Client: The target is a BRCT domain-containing protein from Hirschia: MTYTPDPWLILSKKSDLAADDISQMSSEDAWEAIAQLRDLTNENHDPAVRRLRMCFVGFSPELKEKLGDEAFALGFLVDNGLTKKLDFMVCGPTAPASKIRAAEKFGVEILMEFEFKEFQETGELPIRE

My starting nanobody, numbered sequentially like the target, is: EVQLVESGGGLVQAGDSLRLSCTASGRTVGTRDMAWFRQAPGKEREFVSVIIRLRARIDYADSVRGRFSISADSAKNTVYLQMNSLKPEDTAVYYCAVAKRYSLNGNYEPEQYAHWGQGTQVTVSS

Computed backbone of the complex, before any changes:
Amino acid sequence: MTYTPDPWLILSKKSDLAADDISQMSSEDAWEAIAQLRDLTNENHDPAVRRLRMCFVGFSPELKEKLGDEAFALGFLVDNGLTKKLDFMVCGPTAPASKIRAAEKFGVEILMEFEFKEFQETGELPIRE
Amino acid sequence: EVQLVESGGGLVQAGDSLRLSCTASGRTVGTRDMAWFRQAPGKEREFVSVIIRLRARIDYADSVRGRFSISADSAKNTVYLQMNSLKPEDTAVYYCAVAKRYSLNGNYEPEQYAHWGQGTQVTVSS
């Protein structure tokens, strides 16, 4: 006995599509919509692609955790602190000057909190050259 | 300034394979969005494939999906485009490029790219 997942049922539970729209989809269209939904949730990383790494310095523990969760949802790996493998360090109001100097020495891109927030709003992060 | 040099183009028959290479100056391949575009005579430059750093994804134009494969070797600062099952419609000058910005929507348009190679000609005869 072979069981095949029902893509229309999956969409009815996981998407915002109207029931009438779902019922009129071909099986192929329904599976494509599921694939796109998974991409939007950031659950389909290509394992051959290196993810960018980010840490947060100079924040309360609660805010650091919240910002880290937000960065993870945007596709970053979130490190607990500064390392040589880090791509970005986001600095809050109490970021120690010694950490900022170390990040500069490692070639890590420094973002202020407001720059990270602008990225969240616009979806665009400029590259300093 | 980022410098990009493509190589590996040539004249092949339909059904053949080719591998294009793009070697970048500096440390860009492991850190920047990089893409292949192509331009056939009389046509606009069109998207072929991209490595997207945000969301850690690879994407392809529908016309090449399943036939072409993009990859990178960060140690050699080189991006590759493996082109299989080539068709006469794939005839074009192929360009590699480095994006101006990271974008959550991806970098699919030529206007989103700051640095371009000189291009390498791929010609596929029937």

Consultant: All structures and binding changes here are computed, with none measured in the lab.

Client: I only have budget for variants predicted to improve binding. Does R53->D in CDR2 qualify?

Consultant: It doesn't; predicted binding goes down. R53 sits near the like-charged target R50, but also hydrogen-bonds to its backbone. Aspartate keeps only a contact with target L52, so that bond probably outweighs any repulsion.

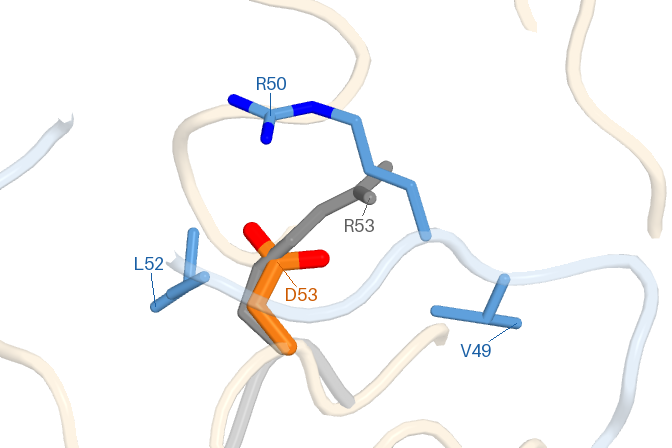
R53->D beside target R50 and L52, with the old side chain gray, the new one orange and target residues blue. Here and below, any dashes link polar atoms that lie close in one sampled model; the description keeps to bonds found in a majority of the models.

Client: Would L104->Y in CDR3 loosen the modelled grip?

Consultant: Yes, it loosens. Leucine rests against target L74 and F119. Tyrosine keeps the backbone bond to target G123 but trades those hydrophobic contacts for a hydrogen bond to target T41, apparently a poor exchange.

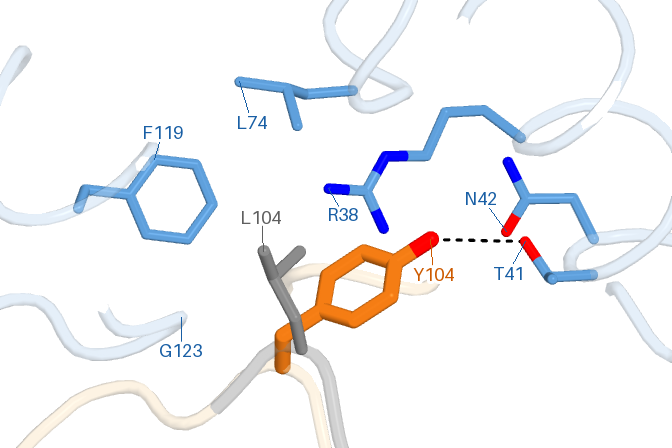
L104->Y with target T41, L74, F119 and G123.

Client: Identify the impact of R55->Q/A56->S in CDR2.

Consultant: Predicted binding strength falls sharply. R55 only grazes the target, while A56 nestles against target H45 and V49 and bonds to target D46, backbone to backbone. The variant has no reliable placement, so I can't separate the changes.

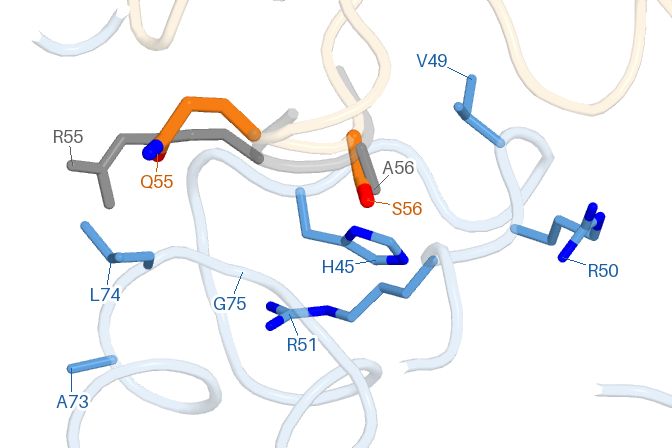
R55->Q/A56->S near target H45, V49 and L74.

Client: Is binding predicted to be better with R53->A/L54->Q?

Consultant: No, far worse, with no trustworthy binding mode. Alanine cannot make R53's hydrogen bond, and polar glutamine replaces a leucine lying against target F76 and F119. Either could hurt.

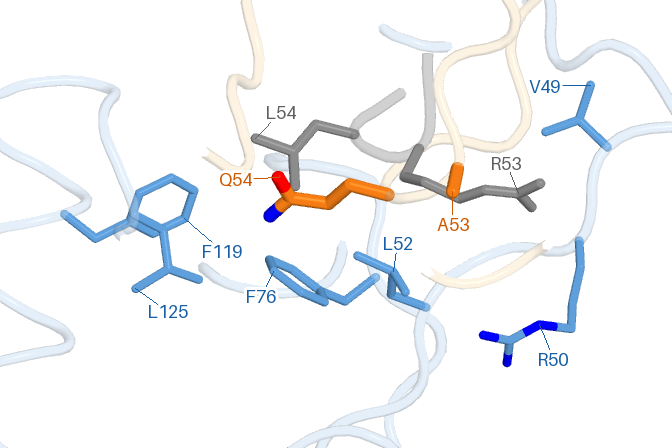
R53->A/L54->Q laid onto the earlier pose, near target R50, F76 and F119.

Client: Is predicted binding gained or reduced with A56->G?

Consultant: Reduced. Glycine keeps the backbone bond to target D46 and adds one to target H45, but loses alanine's packing against target H45 and V49. The methyl group seems to fill useful space, and glycine may also loosen the loop.

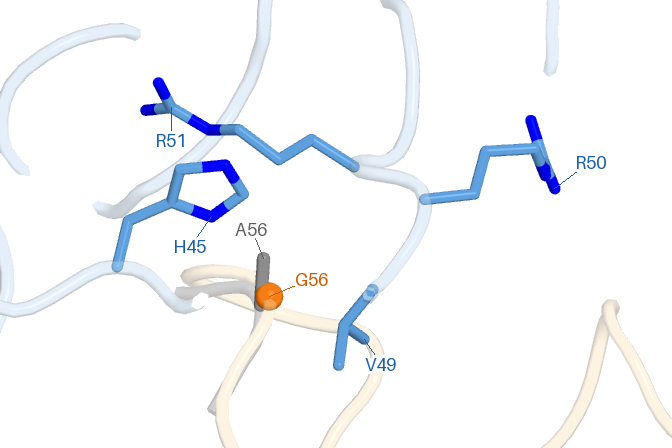
A56->G near target H45 and V49, with the old binder laid onto the new pose.

Client: What's the computed outcome of D33->N/R101->Y?

Consultant: An improvement, making this the current lead. In CDR3, tyrosine lies against target E124, replacing arginine's salt bridge, and S103 loses its hydrogen bond there. In CDR1, position 33 has no consistent target contact either way, but T31 now meets target L52, D87 and F88. That new packing may help, though neither change can take sole credit.

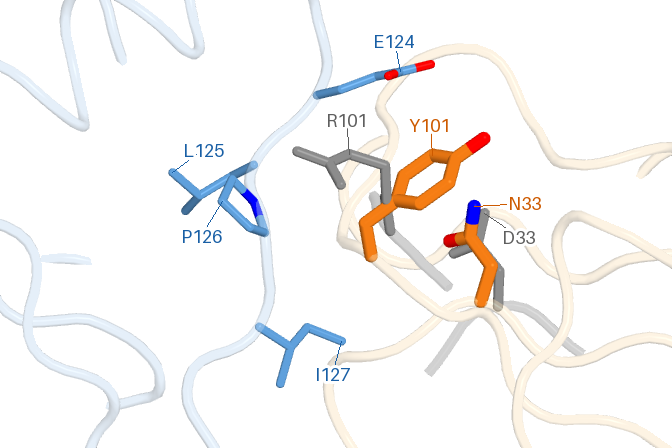
D33->N/R101->Y with target E124, L125 and P126.

Client: Does Y101->N/Y102->R qualify for my budget?

Consultant: It doesn't; predicted binding drops steeply. Y102 lies among target F88, E109, L125 and I127. The variant sits in a different pose, with R102 forming salt bridges to target D29 and E32, and N101 hardly engaged. Losing the tyrosines seems to unseat the loop.

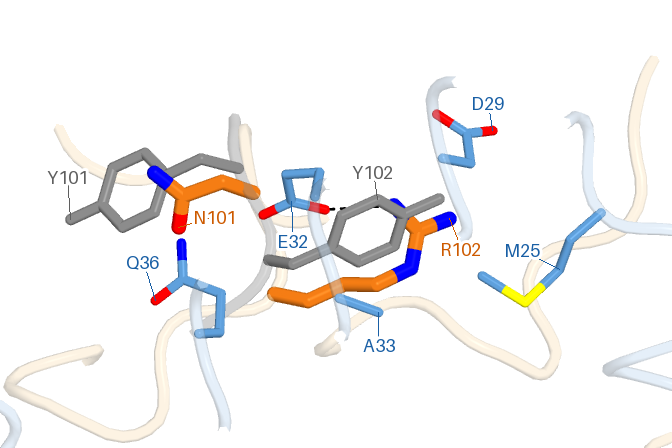
Y101->N/Y102->R near target D29, E32 and Q36, with the old binder laid onto the new pose.

Client: Would I58->T/K100->F lose grip in the prediction?

Consultant: Yes, a great deal, and no dependable pose emerges. In the current lead, I58 of CDR2 touches target D46 and V49, while K100 of CDR3 just brushes target I127. This step alone can't assign the blame.

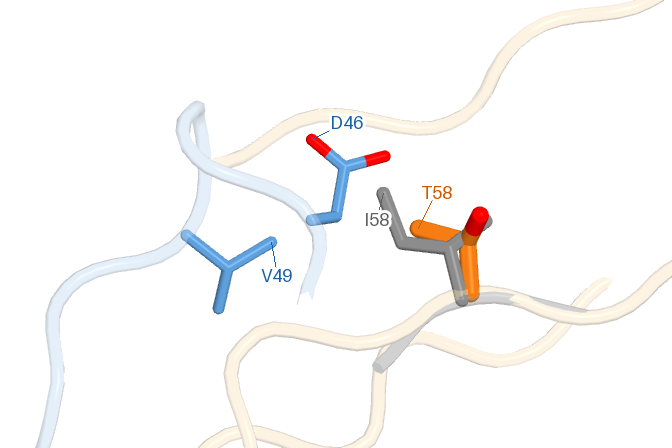
I58->T laid onto the earlier pose, beside target D46 and V49.

Client: How does T31->L affect binding strength?

Consultant: Predicted strength increases, and this becomes the current lead. Leucine meets the same target residues as threonine, L52, D87 and F88, but its larger nonpolar side chain probably fits that mostly hydrophobic patch better. Binder T28 also gains contact with target I127, and Y101 with target L125 and P126.

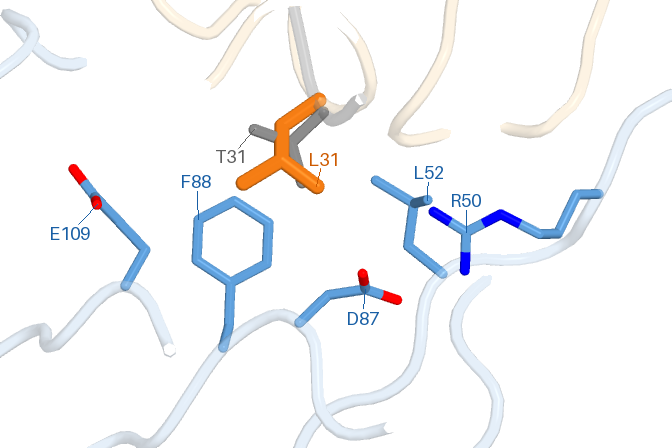
T31->L against target L52, D87 and F88.

Client: Does the modelled binder do better with I51->R/Y102->A?

Consultant: No, much worse, and its placement is uncertain. I51 in CDR2 only skims target V49, whereas Y102 has broad packing and now a hydrogen bond to target E109. Removing that ring is a plausible cause, but arginine could also disturb the nanobody's fold.

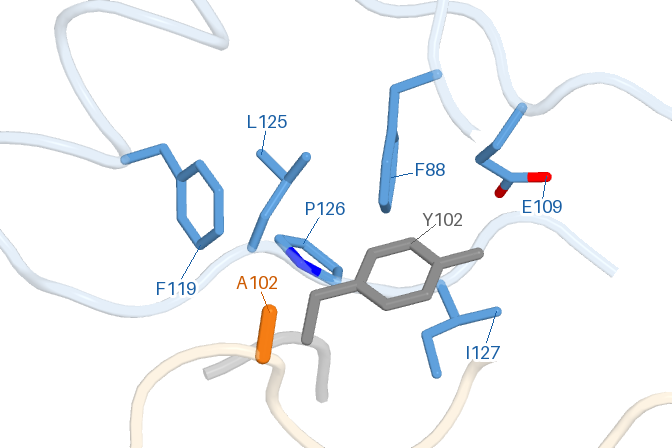
Y102->A laid onto the earlier pose, near target F88, E109, L125 and I127.

Client: Is binding gained or reduced with L104->I?

Consultant: Reduced, in the prediction. Isoleucine keeps target F119 and G123 but misses target L74, as tyrosine did. Leucine's shape seems to matter beyond its hydrophobicity.

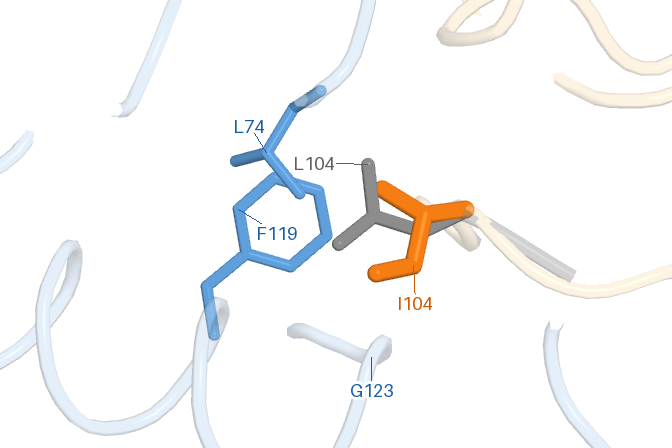
L104->I near target L74, F119 and G123, with the old binder laid onto the new pose.

Client: What's the outcome of I58->T alone?

Consultant: No meaningful predicted shift, so the current lead stays. Threonine gives up target V49 but hydrogen-bonds to target D46, and binder S74 gains a bond to target R50. This tolerance points to K100->F, or the combination, as the earlier problem, although the lead has changed since.

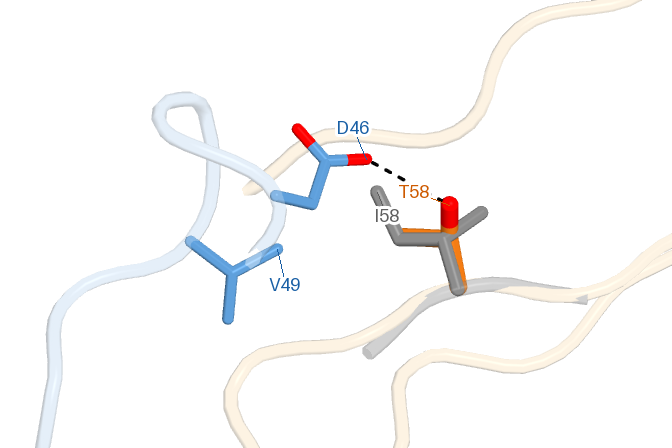
I58->T beside target D46 and V49, with the old binder laid onto the new pose.

Client: Does A56->F make the cut on predicted binding?

Consultant: It doesn't; binding is expected to fall heavily. Alanine now sits against target V49 and R51. The ring reaches more residues, including target L52, G75 and F76, but binder R55 and L104 lose their interactions with target L74. The bulk probably pushes its neighbours out of place.

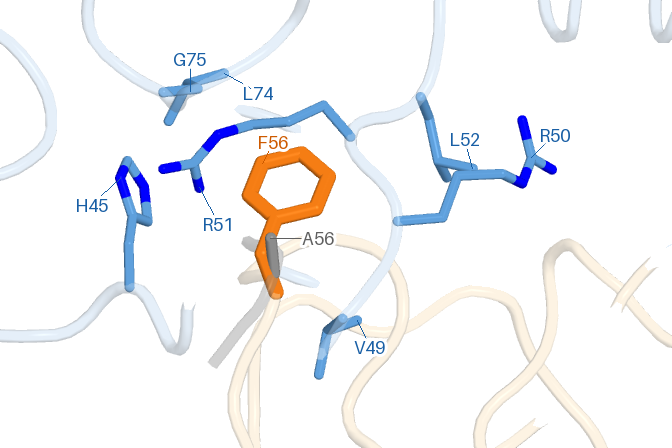
A56->F among target V49, R51, L52 and G75.

Client: Would A56->R loosen the grip?

Consultant: Yes, the predicted grip is far weaker. Arginine puts positive charge beside target R51, the backbone bond to target D46 disappears, and binder I58 loses target D46 and V49. Both size and charge look unsuitable.

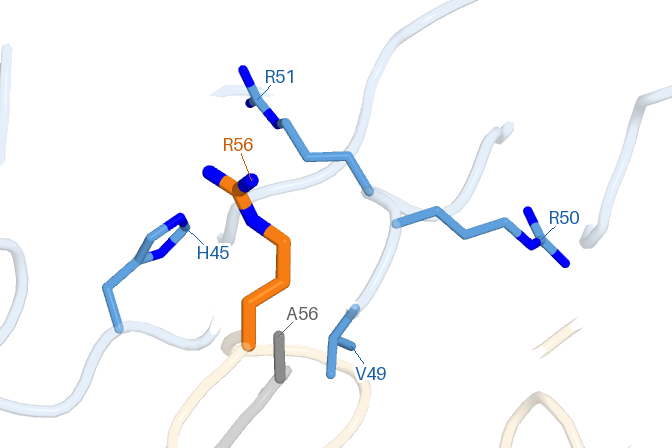
A56->R near target H45, V49 and R51.

Client: Identify the impact of Y102->H.

Consultant: Computed binding strength decreases greatly. Histidine retains target L125, including the backbone bond, and I127, but loses target F88 and the hydrogen bond to target E109. This single change suggests that the site needs tyrosine's longer reach and hydroxyl.

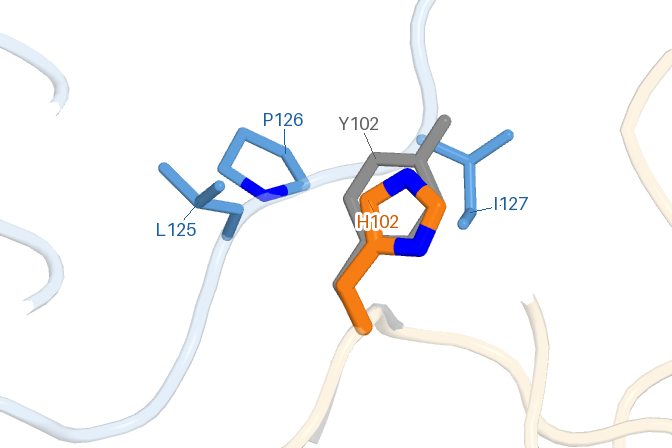
Y102->H near target L125 and I127, with the old binder laid onto the new pose.

Client: Is binding better with L31->T/N105->G?

Consultant: No, it is predicted to be worse. Threonine keeps leucine's partners, but binder T28 loses target I127 and R55 loses its bond to target L74. In CDR3, glycine gives up N105's faint touch on target T122 and G123. The decline fits undoing T31->L, though glycine may contribute.

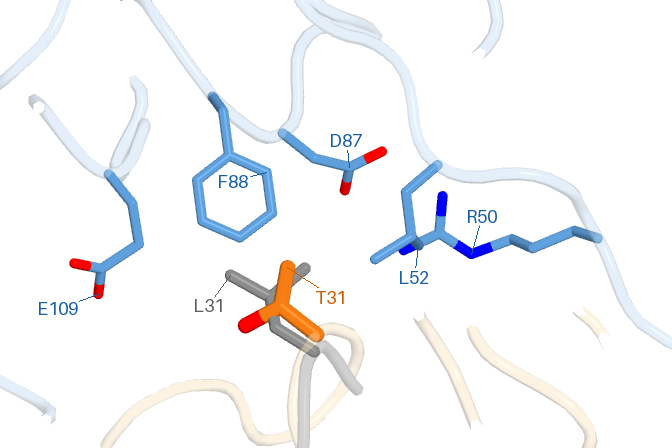
L31->T with target L52, D87 and F88.

Client: Is binding gained or reduced with S103->F?

Consultant: Greatly reduced, as modelled. Serine makes only light contact with target G123 and E124. Phenylalanine reaches target K14 and F119, but the pose shifts, and binder T28 and L54 lose target I127 and F88 respectively. There seems to be too little room for a ring.

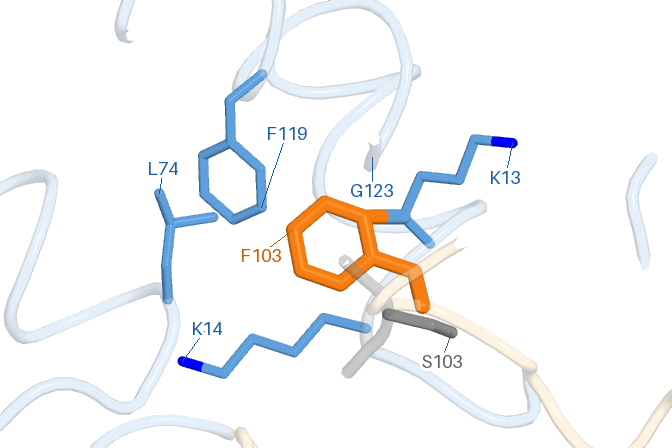
S103->F near target K14 and F119, with the old binder laid onto the new pose.

Client: What's the outcome of Y102->L/S103->A?

Consultant: A large predicted reduction. Leucine touches a wider hydrophobic set, adding target L52, F76 and F119, but cannot hydrogen-bond to target E109, and binder L31 loses target L52. Alanine scarcely meets the target. The changes aren't separated, but the result fits a preference for tyrosine at 102.

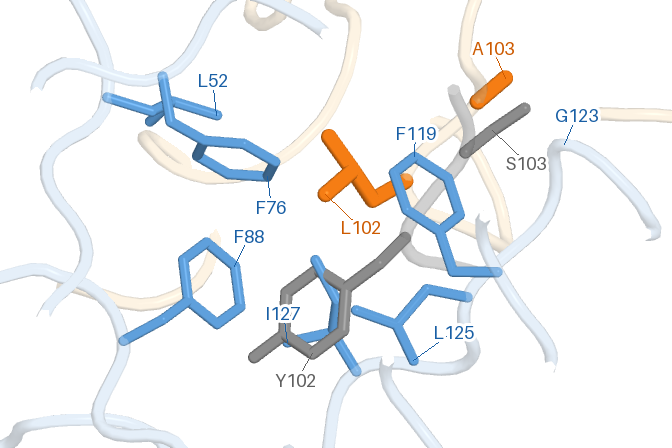
Y102->L/S103->A among target L52, F88, L125 and I127.

Client: Which design is best overall?

Consultant: The one carrying T31->L/D33->N/R101->Y. It is predicted to bind far better than the start, with moderate confidence in its interface: EVQLVESGGGLVQAGDSLRLSCTASGRTVGLRNMAWFRQAPGKEREFVSVIIRLRARIDYADSVRGRFSISADSAKNTVYLQMNSLKPEDTAVYYCAVAKYYSLNGNYEPEQYAHWGQGTQVTVSS

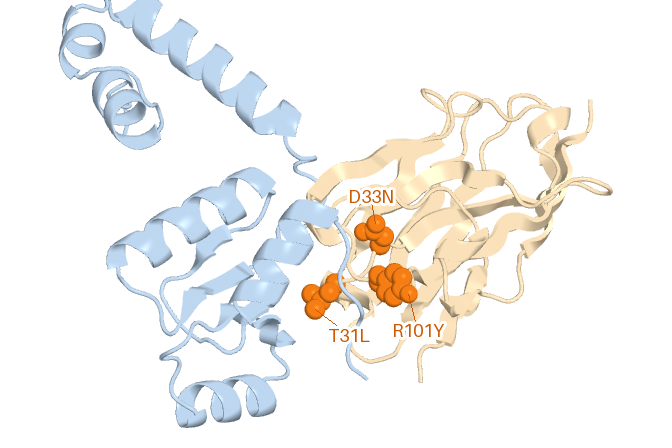
The final complex, with the target pale blue, the binder pale orange and side chains that differ from the start as orange spheres.

Client: What does this target want from a binder?

Consultant: The predictions favor well-fitted hydrophobic side chains, held in place by backbone bonds. Binder Y102 lies against target F88, L125 and I127 and bonds to target E109. Leucine suits position 31, against target L52 and F88, and position 104, against target L74 and F119. L54 covers target F76, F88 and F119, though it is never changed alone. Backbone bonds join binder 56, 102 and 104 to target D46, L125 and G123.

They also favor alanine at 56, a small residue at 103, arginine over aspartate at 53, and Y101 together with N33. Position 58 accepts isoleucine or threonine. Binder R27 and R32 form salt bridges with target E109 and E129, but their worth is untested.

The things to avoid are replacing Y102, reshaping L104, adding bulk at 56 or 103, and placing positive charge beside target R51. Extra contacts bring no predicted benefit here when they cost neighbouring residues theirs.